Editing a nanobody against adenosylcobinamide kinase

The target is adenosylcobinamide kinase from Lachnospiraceae, possibly a single domain of it: MQLYIGGYAQGKLAYVQEKLKGQEVPVVNDLHLWVKQLLQEGKPAEEIVLQYYKEHPDCIFICDEIGNGIVPMEKQEREYRERVGRLLIRLAEEAETVERIICGMGQKIK

The starting binder is a 112-residue nanobody: EVQLVESGGGLVQAGGSLRLSCVASGINIRLYLMAWYRQPPGNERDWVATIPGRSTYYADSVKGRFTVSRDNAKNTLYLQMNSLEPEDTATYYCWDNSNSIWGQGTLVTVSS

The two are predicted to dock like this:
């Protein structure tokens, strides 16, 4: 699997789409928002995402780095940021490649 | 050009059923995370259902009444809506998460 991370509005989807031109690969865009939605519905978000990876081992995850910046006052928002961060660590361990997208440019981490 | 076109909306009595279709062109949706959203009149767009692969996930308000599915041969996403209630009145939108593309919407009106 491949993992693409970066801040909000860094051009992550466009970068991935250009890299995949002419290739059909499963893509989960805005993974952090899918996790947020699953948590709001009381679902086991990490298990669901990892099950998706099991079903699509060649998939691409695109996710915001939401653990950076000011720590929110609300417990629910802190827990959300922490859970996304832990999920990204697990995905990065499994990933063949990890790239960070900054201003539309990729930096290979793994 | 990639397009998502919803159809199947209309006026239906409470307790009735509708099936919405979302036909994709310019892409093959087989590998993509697809979803349905709805926007009630005067309100924000709310999540309804997601089909990331073979699994399906539903908002609590529609669970047990709505079923999302896809037909890869027809490149079409479906939303089967049963036991409709007046609160289900909304414009329903097809969403391709993987390409960040919305359909234009189809209006569903549920009368009491």
């Amino acid at each position: 699997m491949q993992l693409y991370i970066g801040g909000y509005a860094q051009g992550k989807l466009a970068y991935v789409q250009e890299k995949l031109k002419g290739q059909e690969v499963p893509v989960v865009n805005d993974l952090h928002l899918w996790v947020k939605q699953l948590l709001q519905e009381g679902k086991p978000a990490e298990e669901i995402v990892l099950q998706y990876y099991k079903e699509h081992p060649d998939c691409i995850f695109i996710c915001d780095e939401i653990g950076n910046g000011i720590v929110p006052m609300e417990k629910q928002e802190r827990e959300y940021r922490e859970r996304v961060g832990r999920l990204l660590i697990r995905l990065a361990e499994e990933a063949e490649t990890v790239e960070r997208i900054i201003c539309g440019m990729g930096q290979k981490i793994k | 050009e990639v397009q998502l076109v919803e159809s199947g909306g209309g006026l239906v009595q409470a307790g009735g059923s509708l099936r919405l279709s979302c036909v994709a062109s310019g892409i093959n949706i087989r590998l993509y995370l697809m979803a349905w959203y709805r926007q009630p009149p005067g309100n924000e767009r709310d999540w309804v259902a997601t089909i990331p692969g073979r699994s399906t996930y539903y908002a609590d308000s529609v669970k047990g009444r709505f079923t999302v599915s896809r037909d890869n041969a027809k490149n079409t996403l479906y939303l089967q809506m049963n036991s409709l209630e007046p609160e289900d009145t909304a414009t329903y939108y097809c969403w391709d998460n993987s390409n960040s593309i919305w359909g234009q919407g189809t209006l569903v009106t549920v009368s009491s």

The site combines a loop running from Glu24 to Asn29 with a largely helical surface that includes Trp34, Gln37, Ile48 and Tyr52. The nanobody's CDR1 and CDR3 meet the loop, while CDR2 and part of the framework meet the helices. Numbering is sequential along each chain and follows no antibody scheme. All structures and outcomes here are computed, and only experiments could confirm them.

The first mutant, Y57R, ranks far worse than the start. Tyr57 in CDR2 rests against the target's Ile48, and with arginine there the model finds no reliable binding pose. A flexible, charged side chain is probably a poor substitute for a ring on this hydrophobic spot.

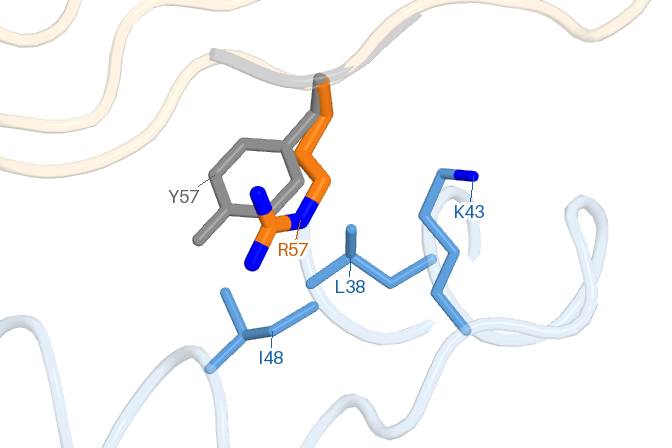
Y57R overlaid on the earlier pose near target Leu38, Lys43 and Ile48, with the old side chain gray, the new one orange and target residues blue. In every panel, a dashed line is a polar contact in that particular model; the description keeps to bonds found in a majority of the models.

Y58E + N99W also ranks worse than the start, though less severely. In CDR2, Tyr58 grazes target Glu41 and Lys43, and glutamate grazes only the lysine. In CDR3, tryptophan turns Asn99's faint contact with target Gln17 into real packing. But binder Leu33 loses target Val28, and binder Asp60 loses its backbone hydrogen bond to Glu41, which may outweigh the gain.

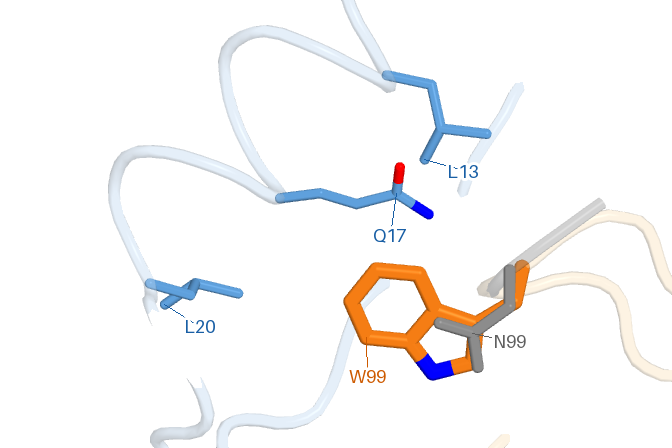
N99W beside target Leu13, Gln17 and Leu20.

With L31F + Y57H, the design ranks far worse. Leu31 in CDR1 normally lies along target Glu24, Val25 and Pro26, and no convincing pose remains. Phenylalanine may be too bulky there, or histidine too polar for Ile48.

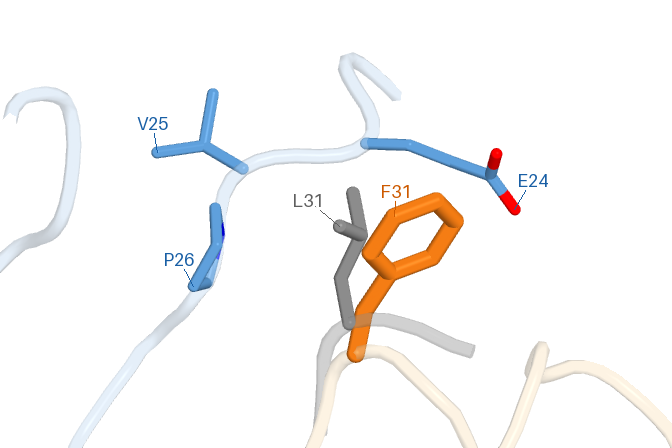
L31F beside target Glu24, Val25 and Pro26.

G53T + N97S ranks far worse too, with no dependable placement on the target. Gly53 in CDR2 only brushes target Tyr52 and His56, while Asn97 in CDR3 packs against target Asn29 and hydrogen bonds to its backbone. Threonine adds a branch and serine shortens a polar contact, and either could be responsible.

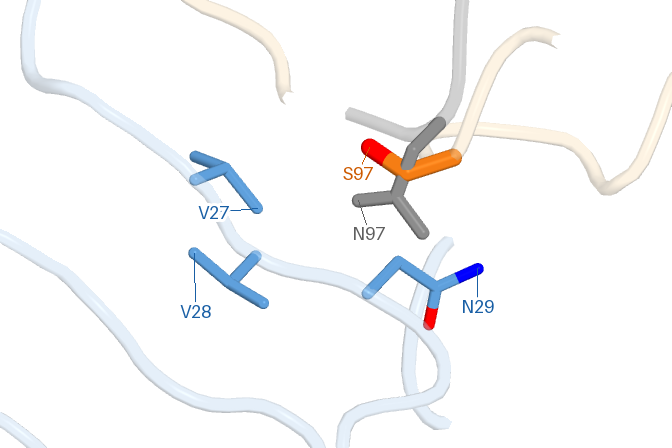
N97S beside target Val27, Val28 and Asn29.

P52Q + N97Q likewise ranks far worse and leaves the pose uncertain. It removes CDR2's Pro52, which sits against the target's aromatic Trp34 and Tyr52, and lengthens the amide that reaches Asn29. Both contacts plausibly depend on a close fit.

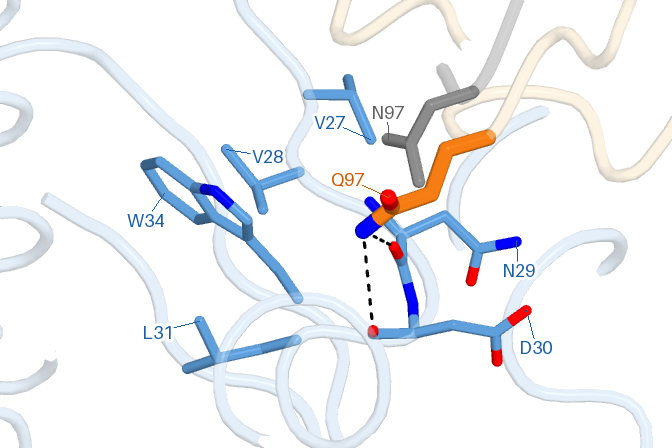
N97Q with target Val27 through Leu31 and Trp34.

S98E ranks far worse on its own. Ser98 in CDR3 nestles against target Val27 and hydrogen bonds to its backbone, whereas the glutamate mutant has no credible pose. A long, negative side chain seems ill suited to such a close approach to the main chain.

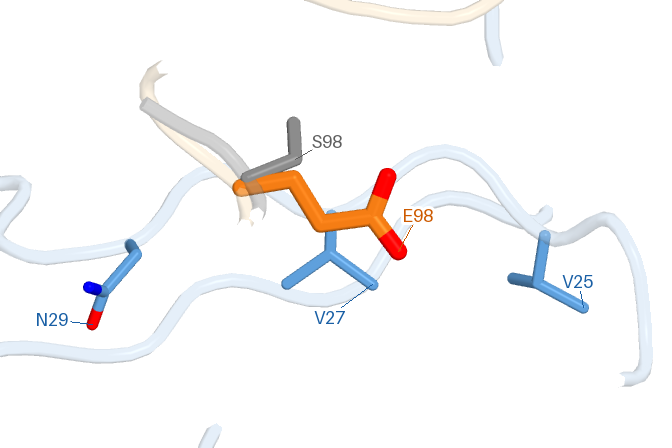
S98E near target Val25, Val27 and Asn29.

Another single edit, P52W, ranks far worse. Tryptophan might seem a natural partner for target Trp34 and Tyr52, yet the model can no longer dock the nanobody with confidence. Proline's compact ring probably fits where tryptophan cannot, and it may also hold CDR2 in shape.

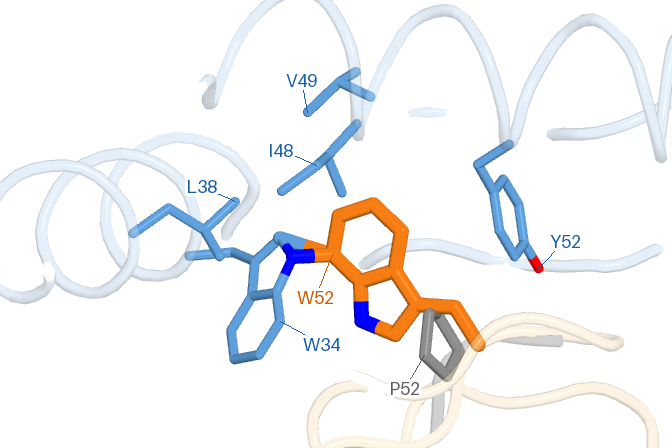
P52W among target Trp34, Leu38, Ile48, Val49 and Tyr52.

For L33Y + Y58R, the ranking is again far worse and the pose unresolved. Leu33 in CDR1 packs against target Val28 and Trp34, where tyrosine may crowd it out. Arginine at 58 also puts positive charge near target Lys43, so the blame cannot be assigned.

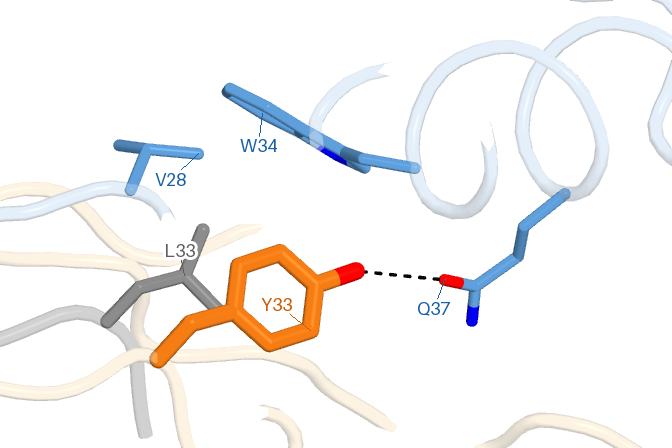
L33Y beside target Val28, Trp34 and Gln37.

G53S ranks better than the start. Where glycine hardly reaches the target, serine packs against His56 and hydrogen bonds to it. Its small hydroxyl group appears to supply a polar partner without demanding much room. This becomes the best design so far, and the edit is carried forward.

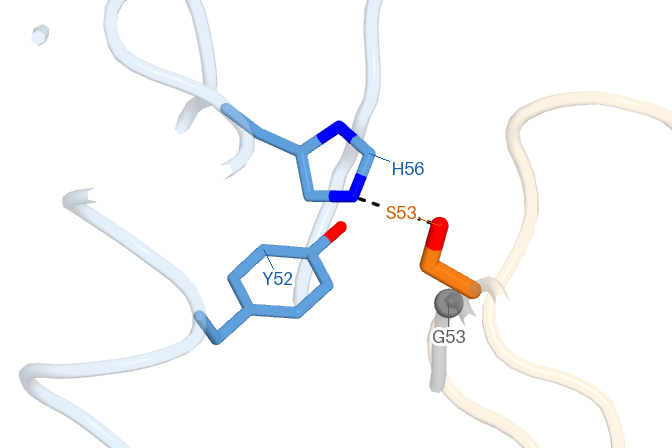
G53S beside target Tyr52 and His56.

Adding N28R + S55R ranks better still. In CDR2, Ser55 only skims the target's Glu55, but arginine forms a salt bridge with it and packs against both it and Gln51. In CDR1, position 28 remains in light contact with target Glu24. The salt bridge is the likelier explanation, although neither edit is tested alone. Both are kept.

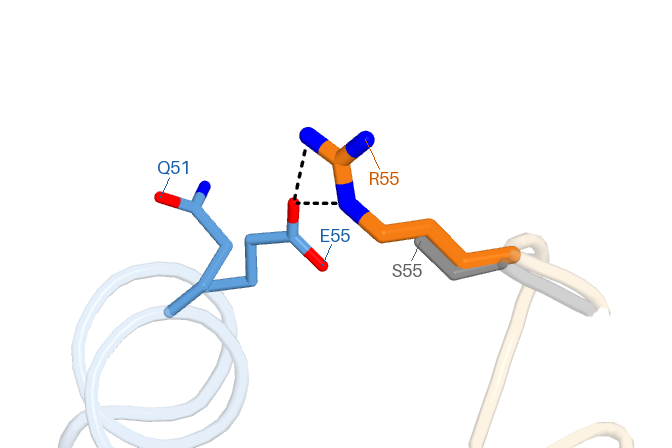
S55R beside target Gln51 and Glu55.

S53P + S100Y ranks far worse than this new best design and yields no trustworthy pose. Proline removes the hydroxyl that bonds to target His56 and constrains the CDR2 backbone. Tyrosine adds bulk in CDR3, where Ser100 lightly touches target Leu13 and Asn29.

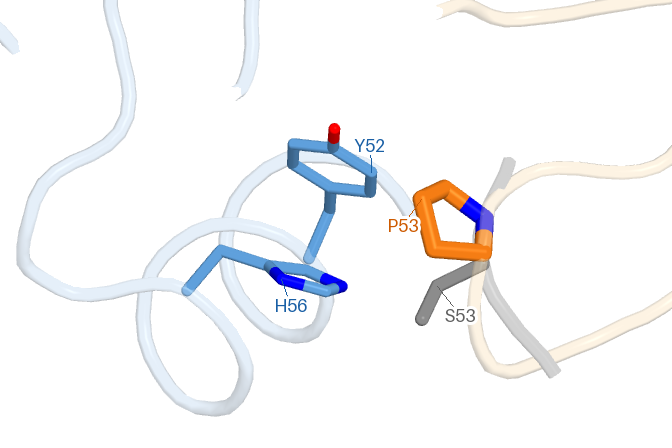
S53P beside target Tyr52 and His56.

T50P + S100Y also ranks far worse, again without a settled pose. Thr50 in CDR2 has only marginal contact with target Trp34 and Gln37, so proline may do its harm by distorting the nanobody. Appearing in both mutants makes Tyr100 suspect, but each time a new proline confounds the comparison.

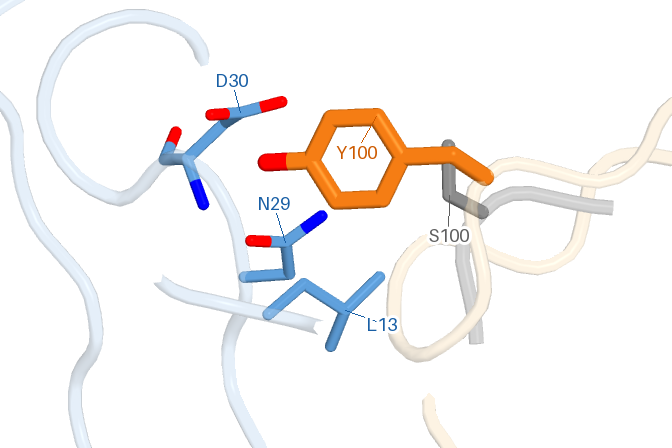
S100Y overlaid on the earlier pose near target Leu13, Asn29 and Asp30.

Next, R30F + S53K ranks far worse, and the model cannot place it reliably. Phenylalanine removes a CDR1 positive charge at the fringe of target Glu24, while lysine replaces the short His56 partner with a long, charged chain. Either change could spoil the fit.

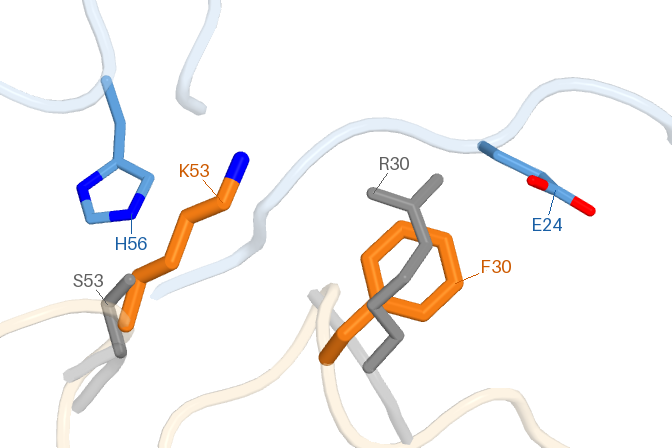
S53K and R30F with target Glu24 and His56.

R55K + N97S ranks far worse, although it retains a pose. Lysine keeps the salt bridge to target Glu55 but loses arginine's packing. Ser97 still contacts target Asn29 and adds a hydrogen bond to the Val27 backbone. CDR1's contacts shift as well: Arg30 gains a salt bridge to Glu24, Leu31 bonds backbone to backbone with Val27, and Tyr32 packs against Val27. Meanwhile Leu31 loses Val25 and Pro26, and Leu33 loses Val28. The new contacts apparently fail to make up for the lost packing.

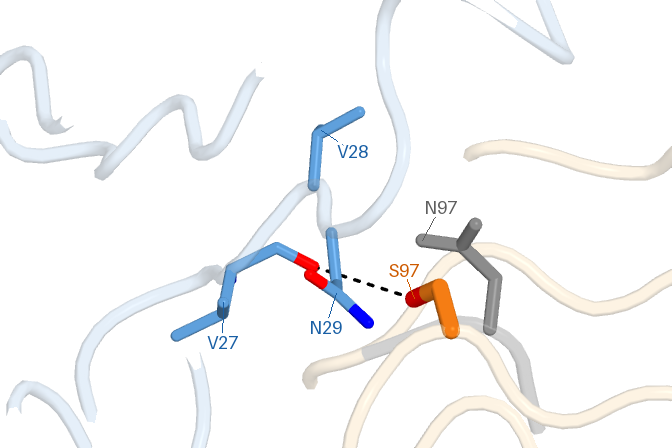
N97S with target Val27, Val28 and Asn29.

Y32R + S98T ranks better than the best design so far. Tyr32 in CDR1 grazes target Glu24 and Val25, and arginine makes no lasting contact. Thr98 gives up serine's contacts with Val27 for a backbone hydrogen bond to Asn29. In the framework, Trp47 gains packing against target Lys43 and Asp60 no longer sits close to the like-charged Glu41, although Leu33 loses Val28. Reduced repulsion may help, but the contacts do not clearly explain the gain or which edit produces it. Both are carried forward.

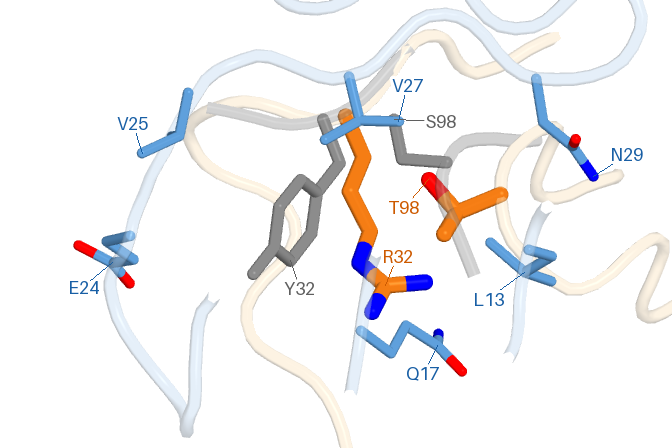
S98T and Y32R with target Leu13, Gln17, Glu24, Val25, Val27 and Asn29.

S53R + Y57T ranks far worse than that design, with no secure pose. It removes both the serine that bonds to target His56 and the ring that covers Ile48. Arginine may be too long for the first job and threonine too small for the second.

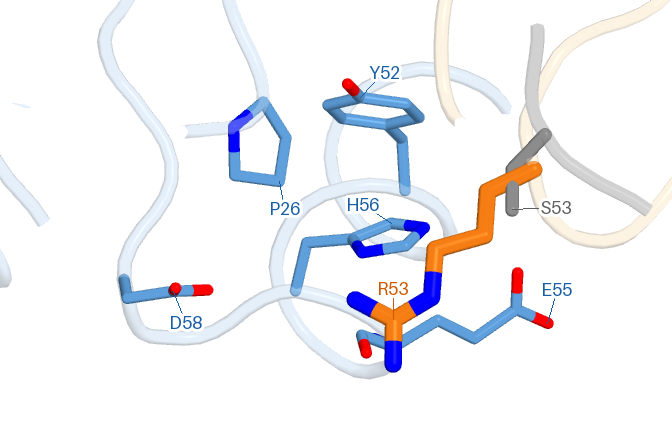
S53R overlaid on the earlier pose near target Pro26, Tyr52, Glu55, His56 and Asp58.

The best design overall carries N28R + Y32R + G53S + S55R + S98T. It ranks far better than the start and has a confidently predicted interface: EVQLVESGGGLVQAGGSLRLSCVASGIRIRLRLMAWYRQPPGNERDWVATIPSRRTYYADSVKGRFTVSRDNAKNTLYLQMNSLEPEDTATYYCWDNTNSIWGQGTLVTVSS

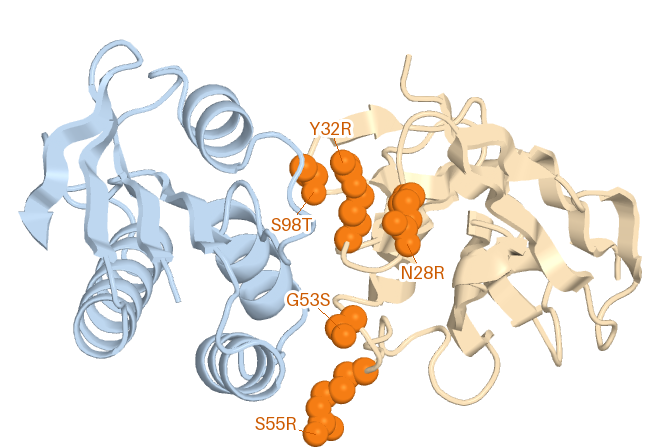
The final complex, with the target pale blue, the binder pale orange and side chains that differ from the start as orange spheres.

Against this target, the predictions favor preserving the hydrophobic contacts: binder Leu31 along Glu24 to Pro26, Leu33 on Trp34, Pro52 against Trp34 and Tyr52, Tyr57 on Ile48, and framework Trp47 across Gln37, Glu41 and Lys43. Where the binder meets the target's His56 and the backbone around Asn29, they favor compact polar residues: serine at 53, asparagine at 97, and threonine or serine at 98.

They also favor complementary charge around these contacts. In the final model, binder Arg55 pairs with target Glu55, and both Arg28 and Arg30 form salt bridges with Glu24. Binder Asp60 pairs with target Lys43, to which Tyr58 makes a backbone hydrogen bond.

The clearest things to avoid, each predicted to do harm alone, are tryptophan at binder position 52, arginine at 57 and glutamate at 98. Larger rings at 31, 33 or 100, new prolines in CDR2, anything bigger than serine at 53 and replacements for Asn97 also fare badly, but that evidence comes only from paired edits.